Biochemist: The target is a CENP-V/GFA domain-containing protein from Nocardiaceae: MSQTLNGGCLCGSIRFSATGDPDFPHLCSCAHCQRLSGAPVMSWVSFPMDGFQWTGPGGEPTWFETFPQICRGFCPLCGSTVASKGDEAGLVGVTMMALDDHNGLVPVRQSFVHNAVPWLIPLG

The starting design is a 67-residue minibinder: GLSEEELRKAIEQAFEKLKKMGVDLTDEEKELFLGDPEAFLEYLEDMNFEFKGRFRDLYERFKEALQ

Folding the sequences together gives this model.
């Protein structure tokens, strides 16, 4: 039986419903993640696109292209980064902290550790 | 494996391939990776995961060169 998880931005304008198995919960300390969030690391998990819907009164987030055909989605009202999408995987990524219930999702890897700040111990 | 000079050239060639694919490493990152080939391998593995296999050939080739 597929599980449905819900989430969204801080202000509630951007919301989503994700049905399907979560894929690749992980941390990322790349420069894009640091700049876009203002945090030393972001957390991500992906879900099948076929079971994913934008459900909030604001519709889809605003998309910003950070790399050819790779976009980050943020709420234009409150600024929360909630999502990432690309053109090939049939997956949509969400920030793990955008999920209302992220219990049981444990990051399995930290990407771009070479760029991690020295005052925060990386995963691993 | 490769000599130190051969490995340096392989890393520099990989930097050029990354640049052609839209990845422009900073001078600081280049210096780090030239001095630490294992760190560069880890970086390419991360690129492979984060970009859904778009960098697989570059990652696999460098992995073989380092062995």
């Amino acid at each position: 039986m597929s599980q449905t998880l819900n989430g969204g931005c801080l202000c509630g304008s951007i919301r989503f419903s994700a049905t399907g198995d979560p894929d690749f919960p992980h941390l990322c300390s790349c420069a894009h993640c640091q700049r876009l969030s203002g945090a030393p690391v972001m957390s991500w998990v992906s879900f099948p696109m076929d079971g994913f819907q934008w459900t909030g009164p604001g519709g889809e987030p605003t998309w910003f292209e950070t790399f050819p055909q790779i976009c980050r989605g943020f709420c234009p009202l409150c600024g929360s980064t909630v999502a990432s999408k690309g053109d090939e995987a049939g997956l949509v990524g969400v920030t793990m902290m955008a999920l209302d219930d992220h219990n049981g999702l444990v990051p399995v890897r930290q990407s771009f550790v070479h760029n991690a700040v020295p005052w925060l111990i990386p995963l691993g | 494996g490769l000599s130190e000079e051969e490995l340096r050239k392989a890393i520099e060639q990989a930097f050029e391939k990354l640049k052609k694919m839209g990845v422009d490493l900073t001078d600081e990152e280049k210096e780090l990776f030239l001095g630490d080939p294992e760190a560069f391998l880890e970086y390419l593995e991360d690129m492979n995961f984060e970009f859904k296999g778009r960098f697989r050939d570059l990652y696999e080739r460098f992995k073989e060169a380092l062995q």

How does it sit?

Structural biologist: All structures and binding outcomes here are computational estimates, not measurements. The binder's third helix lies along the target's R109–F112 loop, with E45 and D46 forming salt bridges to R109. Binder E29, L32, F33 and Y43 surround target H114, while binder V23, F51 and F55 meet target F67.

Biochemist: Do G22S and E29M hurt or help? Binder G22 grazes target F67, and E29 hydrogen-bonds to target H114.

Structural biologist: They hurt predicted binding, so the starting design remains the parent. S22 still only grazes F67. M29 rests against H114 without the hydrogen bond, a plausible cost, though the replacements aren't separated.

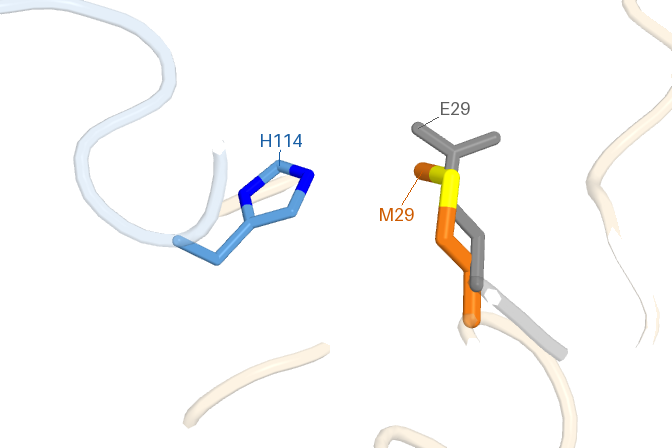
E29M beside target H114, with the old side chain gray, the new one orange and the target blue. Each close-up shows one of several predicted models, with close polar atoms joined by dashes; the discussion ignores those that don't recur across predictions.

Biochemist: Next come K17E and K20E, in the first helix, where neither lysine steadily touches the target. Better, worse or a tie?

Structural biologist: A predicted tie, and the parent stays. The glutamates make no steady contact either, which probably explains why reversing the charges matters so little. Elsewhere, binder E50 now packs against target H26.

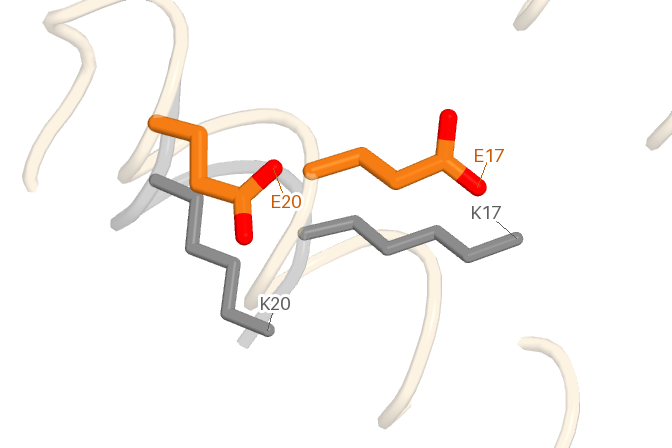
K17E and K20E, with no target residue near enough to draw.

Biochemist: How do G22V and G35N affect recognition? G22 brushes target F67, and G35, in the second helix, has no lasting contact.

Structural biologist: Predicted recognition improves, and this becomes the parent. V22 packs against target F67 and P68, while N35 stays clear. A small hydrophobic side chain meeting those rings is the likelier explanation, but N35 may contribute indirectly.

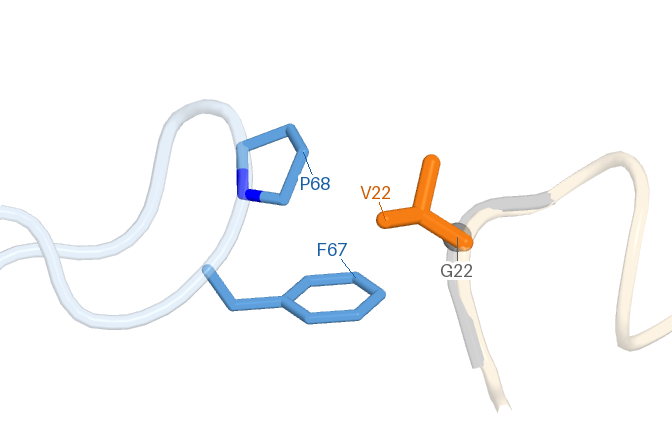
G22V with target F67 and P68.

Biochemist: Which way does affinity move with E42R and F49L, in the third helix? E42 skims target R109 and V113; F49 lies against target F24 and R109.

Structural biologist: Sharply upward in the prediction, so both join the parent. L49 keeps the same partners, and V22 loses F67. R42 packs against R109 and hydrogen-bonds to the backbone of target Q110 and G124. Those bonds may outweigh having two positive charges close together, though leucine could share the credit.

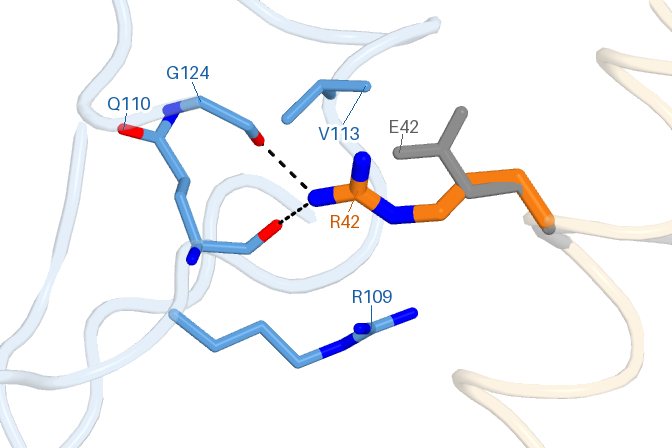
E42R with target R109, Q110, V113 and G124.

Biochemist: Do M21E and F33L help or hurt? Binder M21 just reaches target F67, and F33 leans on target H114.

Structural biologist: They hurt badly in the model, which finds no reliable placement for the binder. Losing an aromatic neighbour of H114, or putting a charge near F67, could be responsible. The parent stands.

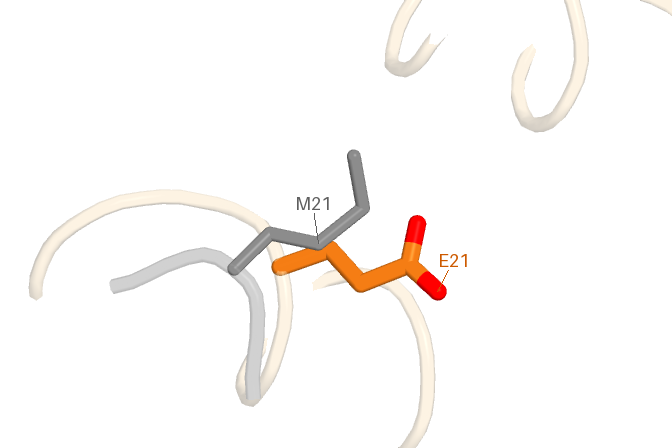
M21E laid onto the parent's pose, with no target residue near enough to draw.

Biochemist: How would you label Y43D with E50N? Y43 packs against target F112 and H114. E50 hydrogen-bonds to target H26 and S111 and touches F112.

Structural biologist: Predicted far worse, with no dependable pose. Aspartate lacks tyrosine's broad ring, and asparagine is shorter than glutamate and uncharged, so either might undo the centre of the interface.

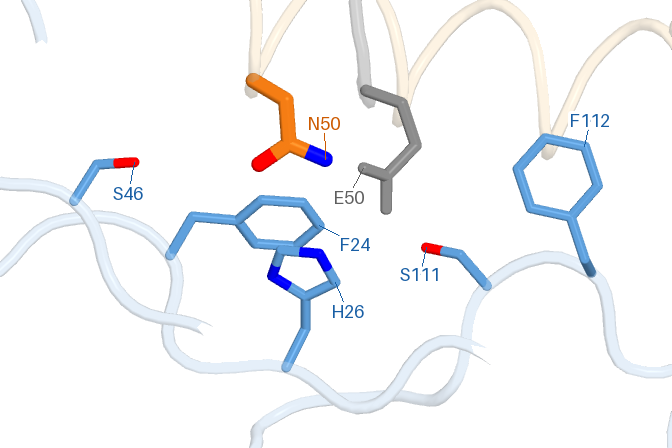
E50N with target F24, H26, S46, S111 and F112.

Biochemist: What happens to recognition with V22I and V23P? These binder loop valines touch target P68 and F67, respectively.

Structural biologist: It suffers greatly in the prediction. Neither new residue holds a steady contact, and binder K52 stops packing on target E88, a contact the parent has. Proline restricts the backbone and may reshape the loop, though isoleucine's extra bulk could also matter.

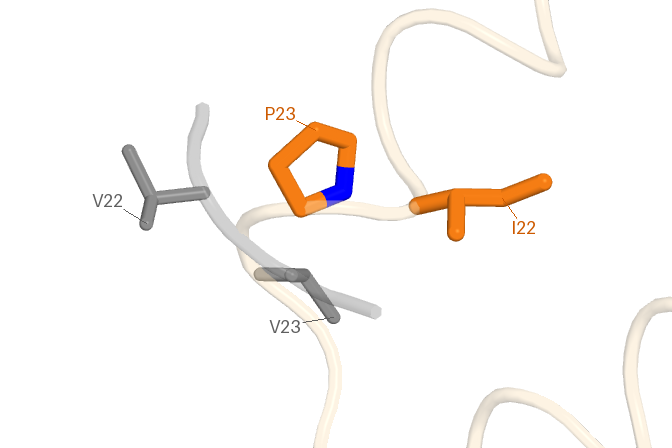
V22I and V23P, with the parent laid onto the new pose and no target residue near enough to draw.

Biochemist: Where does affinity go with L32H and D46Y? L32 touches target H114. D46 pairs with target R109, packs against S111 and F112, and hydrogen-bonds to the F112 backbone.

Structural biologist: Steeply downward, as computed, and the pose is uncertain. Tyrosine cannot make the salt bridge and may crowd the target loop, while histidine puts a polar ring in place of a hydrophobic contact.

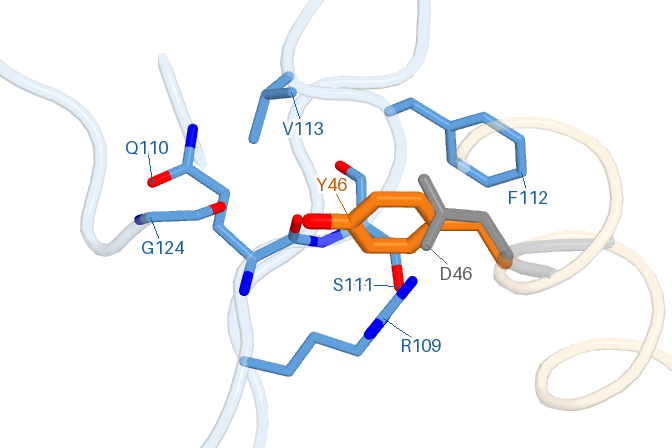
D46Y laid onto the parent's pose, with target R109 through V113 and G124.

Biochemist: Do R42Q and E50T hurt or help? R42 bonds to the target backbone at Q110 and G124, and E50 to target H26 and S111.

Structural biologist: They are predicted to hurt greatly, leaving no trustworthy pose. Both shorten a side chain and remove its charge, so those hydrogen bonds may fall out of reach.

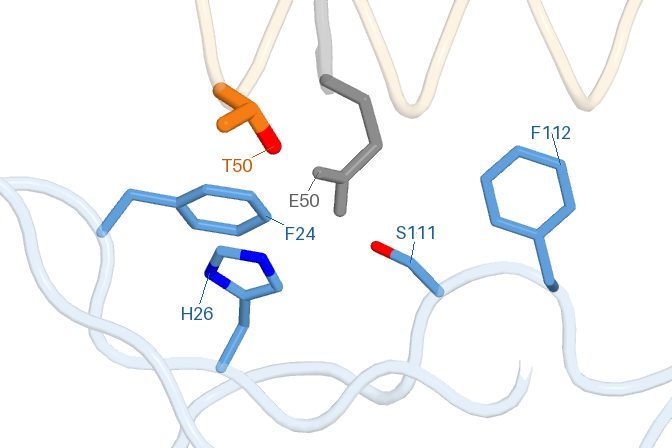
E50T with target F24, H26, S111 and F112.

Biochemist: Better, worse or a tie for L32F and D46G? L32 sits against target H114, and D46 holds target R109, S111 and F112.

Structural biologist: Much worse by prediction, without a credible placement. Glycine removes the carboxylate and tends to loosen helices. Both replacements of D46 so far accompany a change at L32, however, so the blame is unresolved.

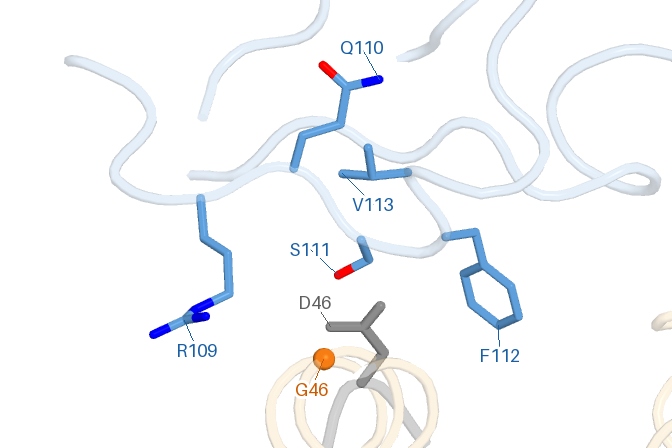
D46G with target R109 through V113.

Biochemist: How does recognition fare with M21F and R42W? M21 grazes target F67, and R42 reaches target R109, Q110 and G124.

Structural biologist: Modelled recognition suffers heavily. F21 still only grazes F67. W42 packs on R109 and makes a backbone hydrogen bond with it, but the Q110 and G124 bonds disappear, as does binder K52's packing on target E88. Bulk apparently cannot substitute for arginine's several hydrogen-bond donors, although F21 isn't cleared.

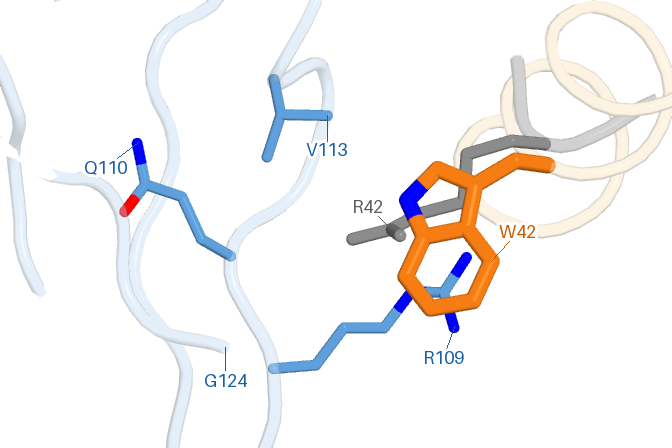
R42W with target R109, Q110, V113 and G124.

Biochemist: Which direction for E45V and K52S? In the parent, E45 forms a salt bridge with target R109, while K52, in a loop, forms one with target D23 and touches E88.

Structural biologist: Expected affinity falls a long way, and no pose is convincing. Each replacement removes one half of a charge pair, which may explain the loss.

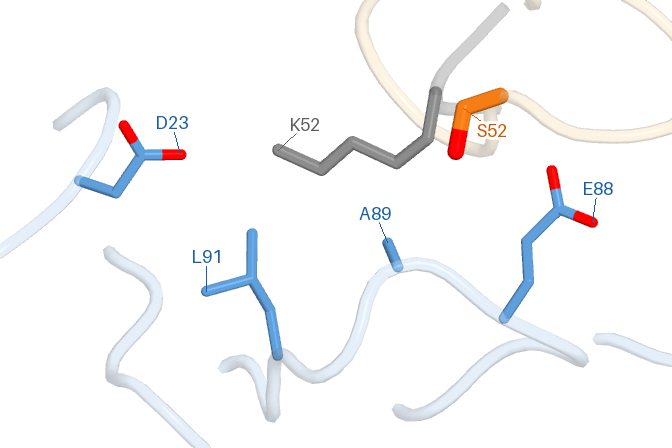
K52S with target D23, E88, A89 and L91.

Biochemist: Do D46G and F55W help or hurt? D46 grips the target's R109–F112 loop; F55, in the fourth helix, now scarcely touches target F67.

Structural biologist: They hurt severely in the prediction, with no settled pose. L32 is intact this time, which strengthens the case that D46 matters, though tryptophan could be disruptive too.

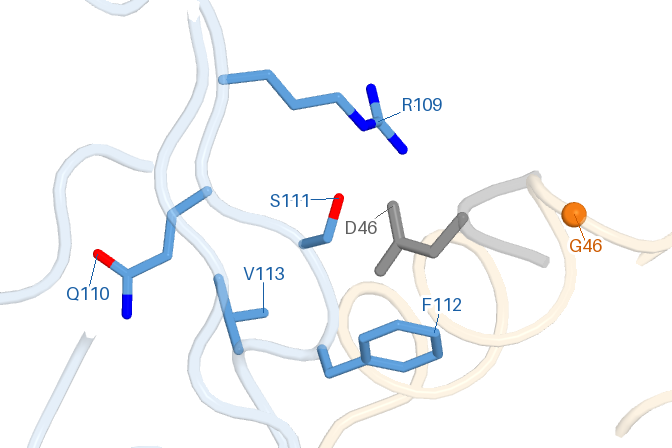
D46G laid onto the parent's pose, with target R109 through V113.

Biochemist: What label fits R42Q with F55A? R42 bonds to target Q110 and G124, and F55 brushes target F67.

Structural biologist: Far worse, as modelled, and the binder cannot be placed reliably. Glutamine may miss arginine's backbone bonds, while alanine could leave a gap in the binder's own packing.

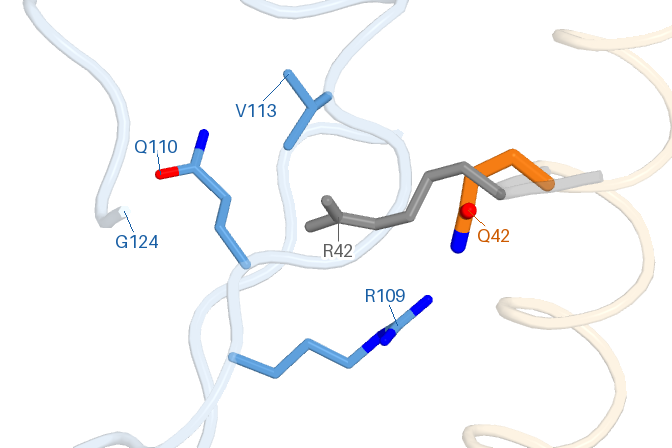
R42Q with target R109, Q110, V113 and G124.

Biochemist: What do E45D and R54E do to recognition? E45 pairs with target R109. R54, initially bonded to the target's P68 backbone, pairs with target D87 in the parent.

Structural biologist: Predicted recognition suffers badly, with no secure pose. Glutamate at 54 would likely repel D87, and aspartate at 45 keeps the charge but has less reach.

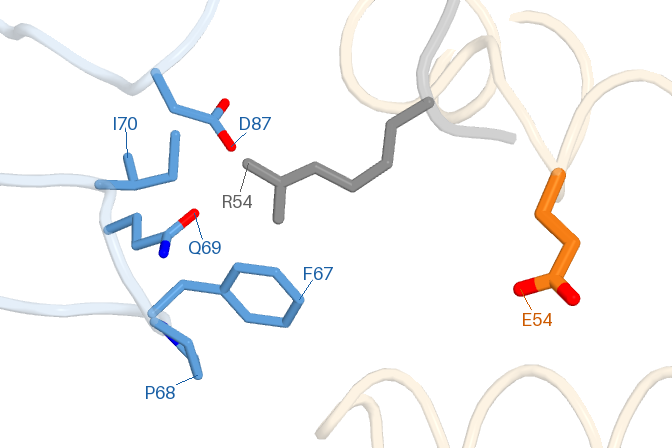
R54E laid onto the parent's pose, with target F67 through I70 and D87.

Biochemist: Which way does affinity move with E29K and K52I? E29 hydrogen-bonds to target H114, and K52 meets target D23 and E88.

Structural biologist: Far downward in the model, and the placement is unclear. Lysine cannot accept a hydrogen bond as glutamate can, and isoleucine offers no charge to the acidic pair. Either could contribute.

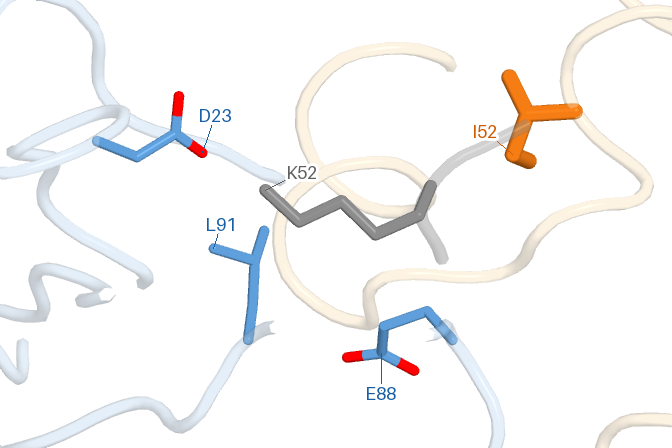
K52I laid onto the parent's pose, with target D23, E88 and L91.

Biochemist: Do E29Y and F51L hurt or help? E29 bonds to target H114, and F51 rests on target F67 and I70.

Structural biologist: They hurt predicted binding greatly. Y29 packs on H114 but hydrogen-bonds to target N115 instead, and L51 keeps both partners. The pose shifts, pulling binder V22, V23 and K52 off target P68, F67 and E88, respectively. The new bond apparently doesn't make up for those losses.

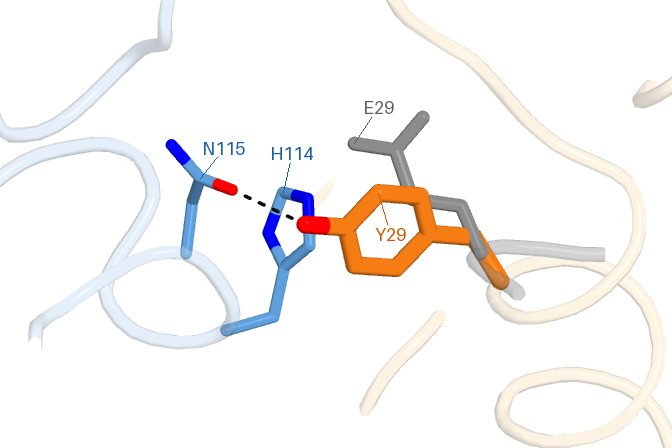
E29Y with target H114 and N115.

Biochemist: Better, worse or a tie for R42Q and F51G? R42 bonds to target Q110 and G124, and F51 covers target F67 and I70.

Structural biologist: Predicted much worse, with no reliable pose. Glycine leaves nothing to cover that hydrophobic patch. All three R42Q variants fare badly, suggesting that arginine matters, but each carries another replacement.

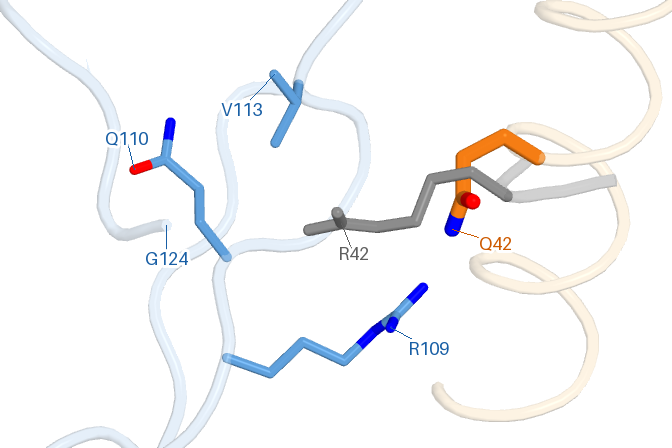
R42Q beside target R109, Q110, V113 and G124.

Biochemist: Which design is best overall?

Structural biologist: The parent from round four, carrying G22V, G35N, E42R and F49L. Its predicted binding is far better than the start's, and its interface is modelled with confidence: GLSEEELRKAIEQAFEKLKKMVVDLTDEEKELFLNDPEAFLRYLEDMNLEFKGRFRDLYERFKEALQ

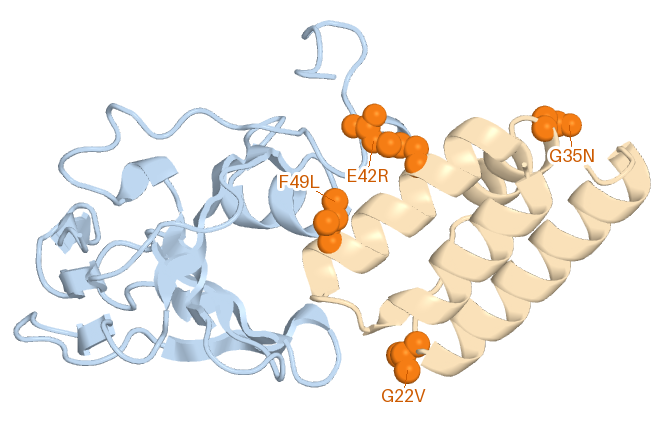
The final complex, with the target pale blue, the binder pale orange and the side chains that differ from the start as orange spheres.

Biochemist: What does this target want from a binder?

Structural biologist: The predictions favor a third helix matched to the target's R109–F112 loop: acidic E45 and D46 for R109, R42 for the Q110 and G124 backbone, E50 for H26 and S111, and Y43 and M47 against F112. Target H114 suits a hydrogen-bonding E29 beside hydrophobic L32 and F33. Binder V22, V23 and F51 cover target F67, P68 and I70, and L49 meets target F24. Positive K52 and R54 complement target D23 and D87.

They disfavor shortening or neutralizing those charged contacts, reversing their charges, bulky rings at binder positions 42 or 46, and proline at 23, while 17 and 20 appear tolerant. Because every replacement comes paired with another, each single-position preference remains an inference.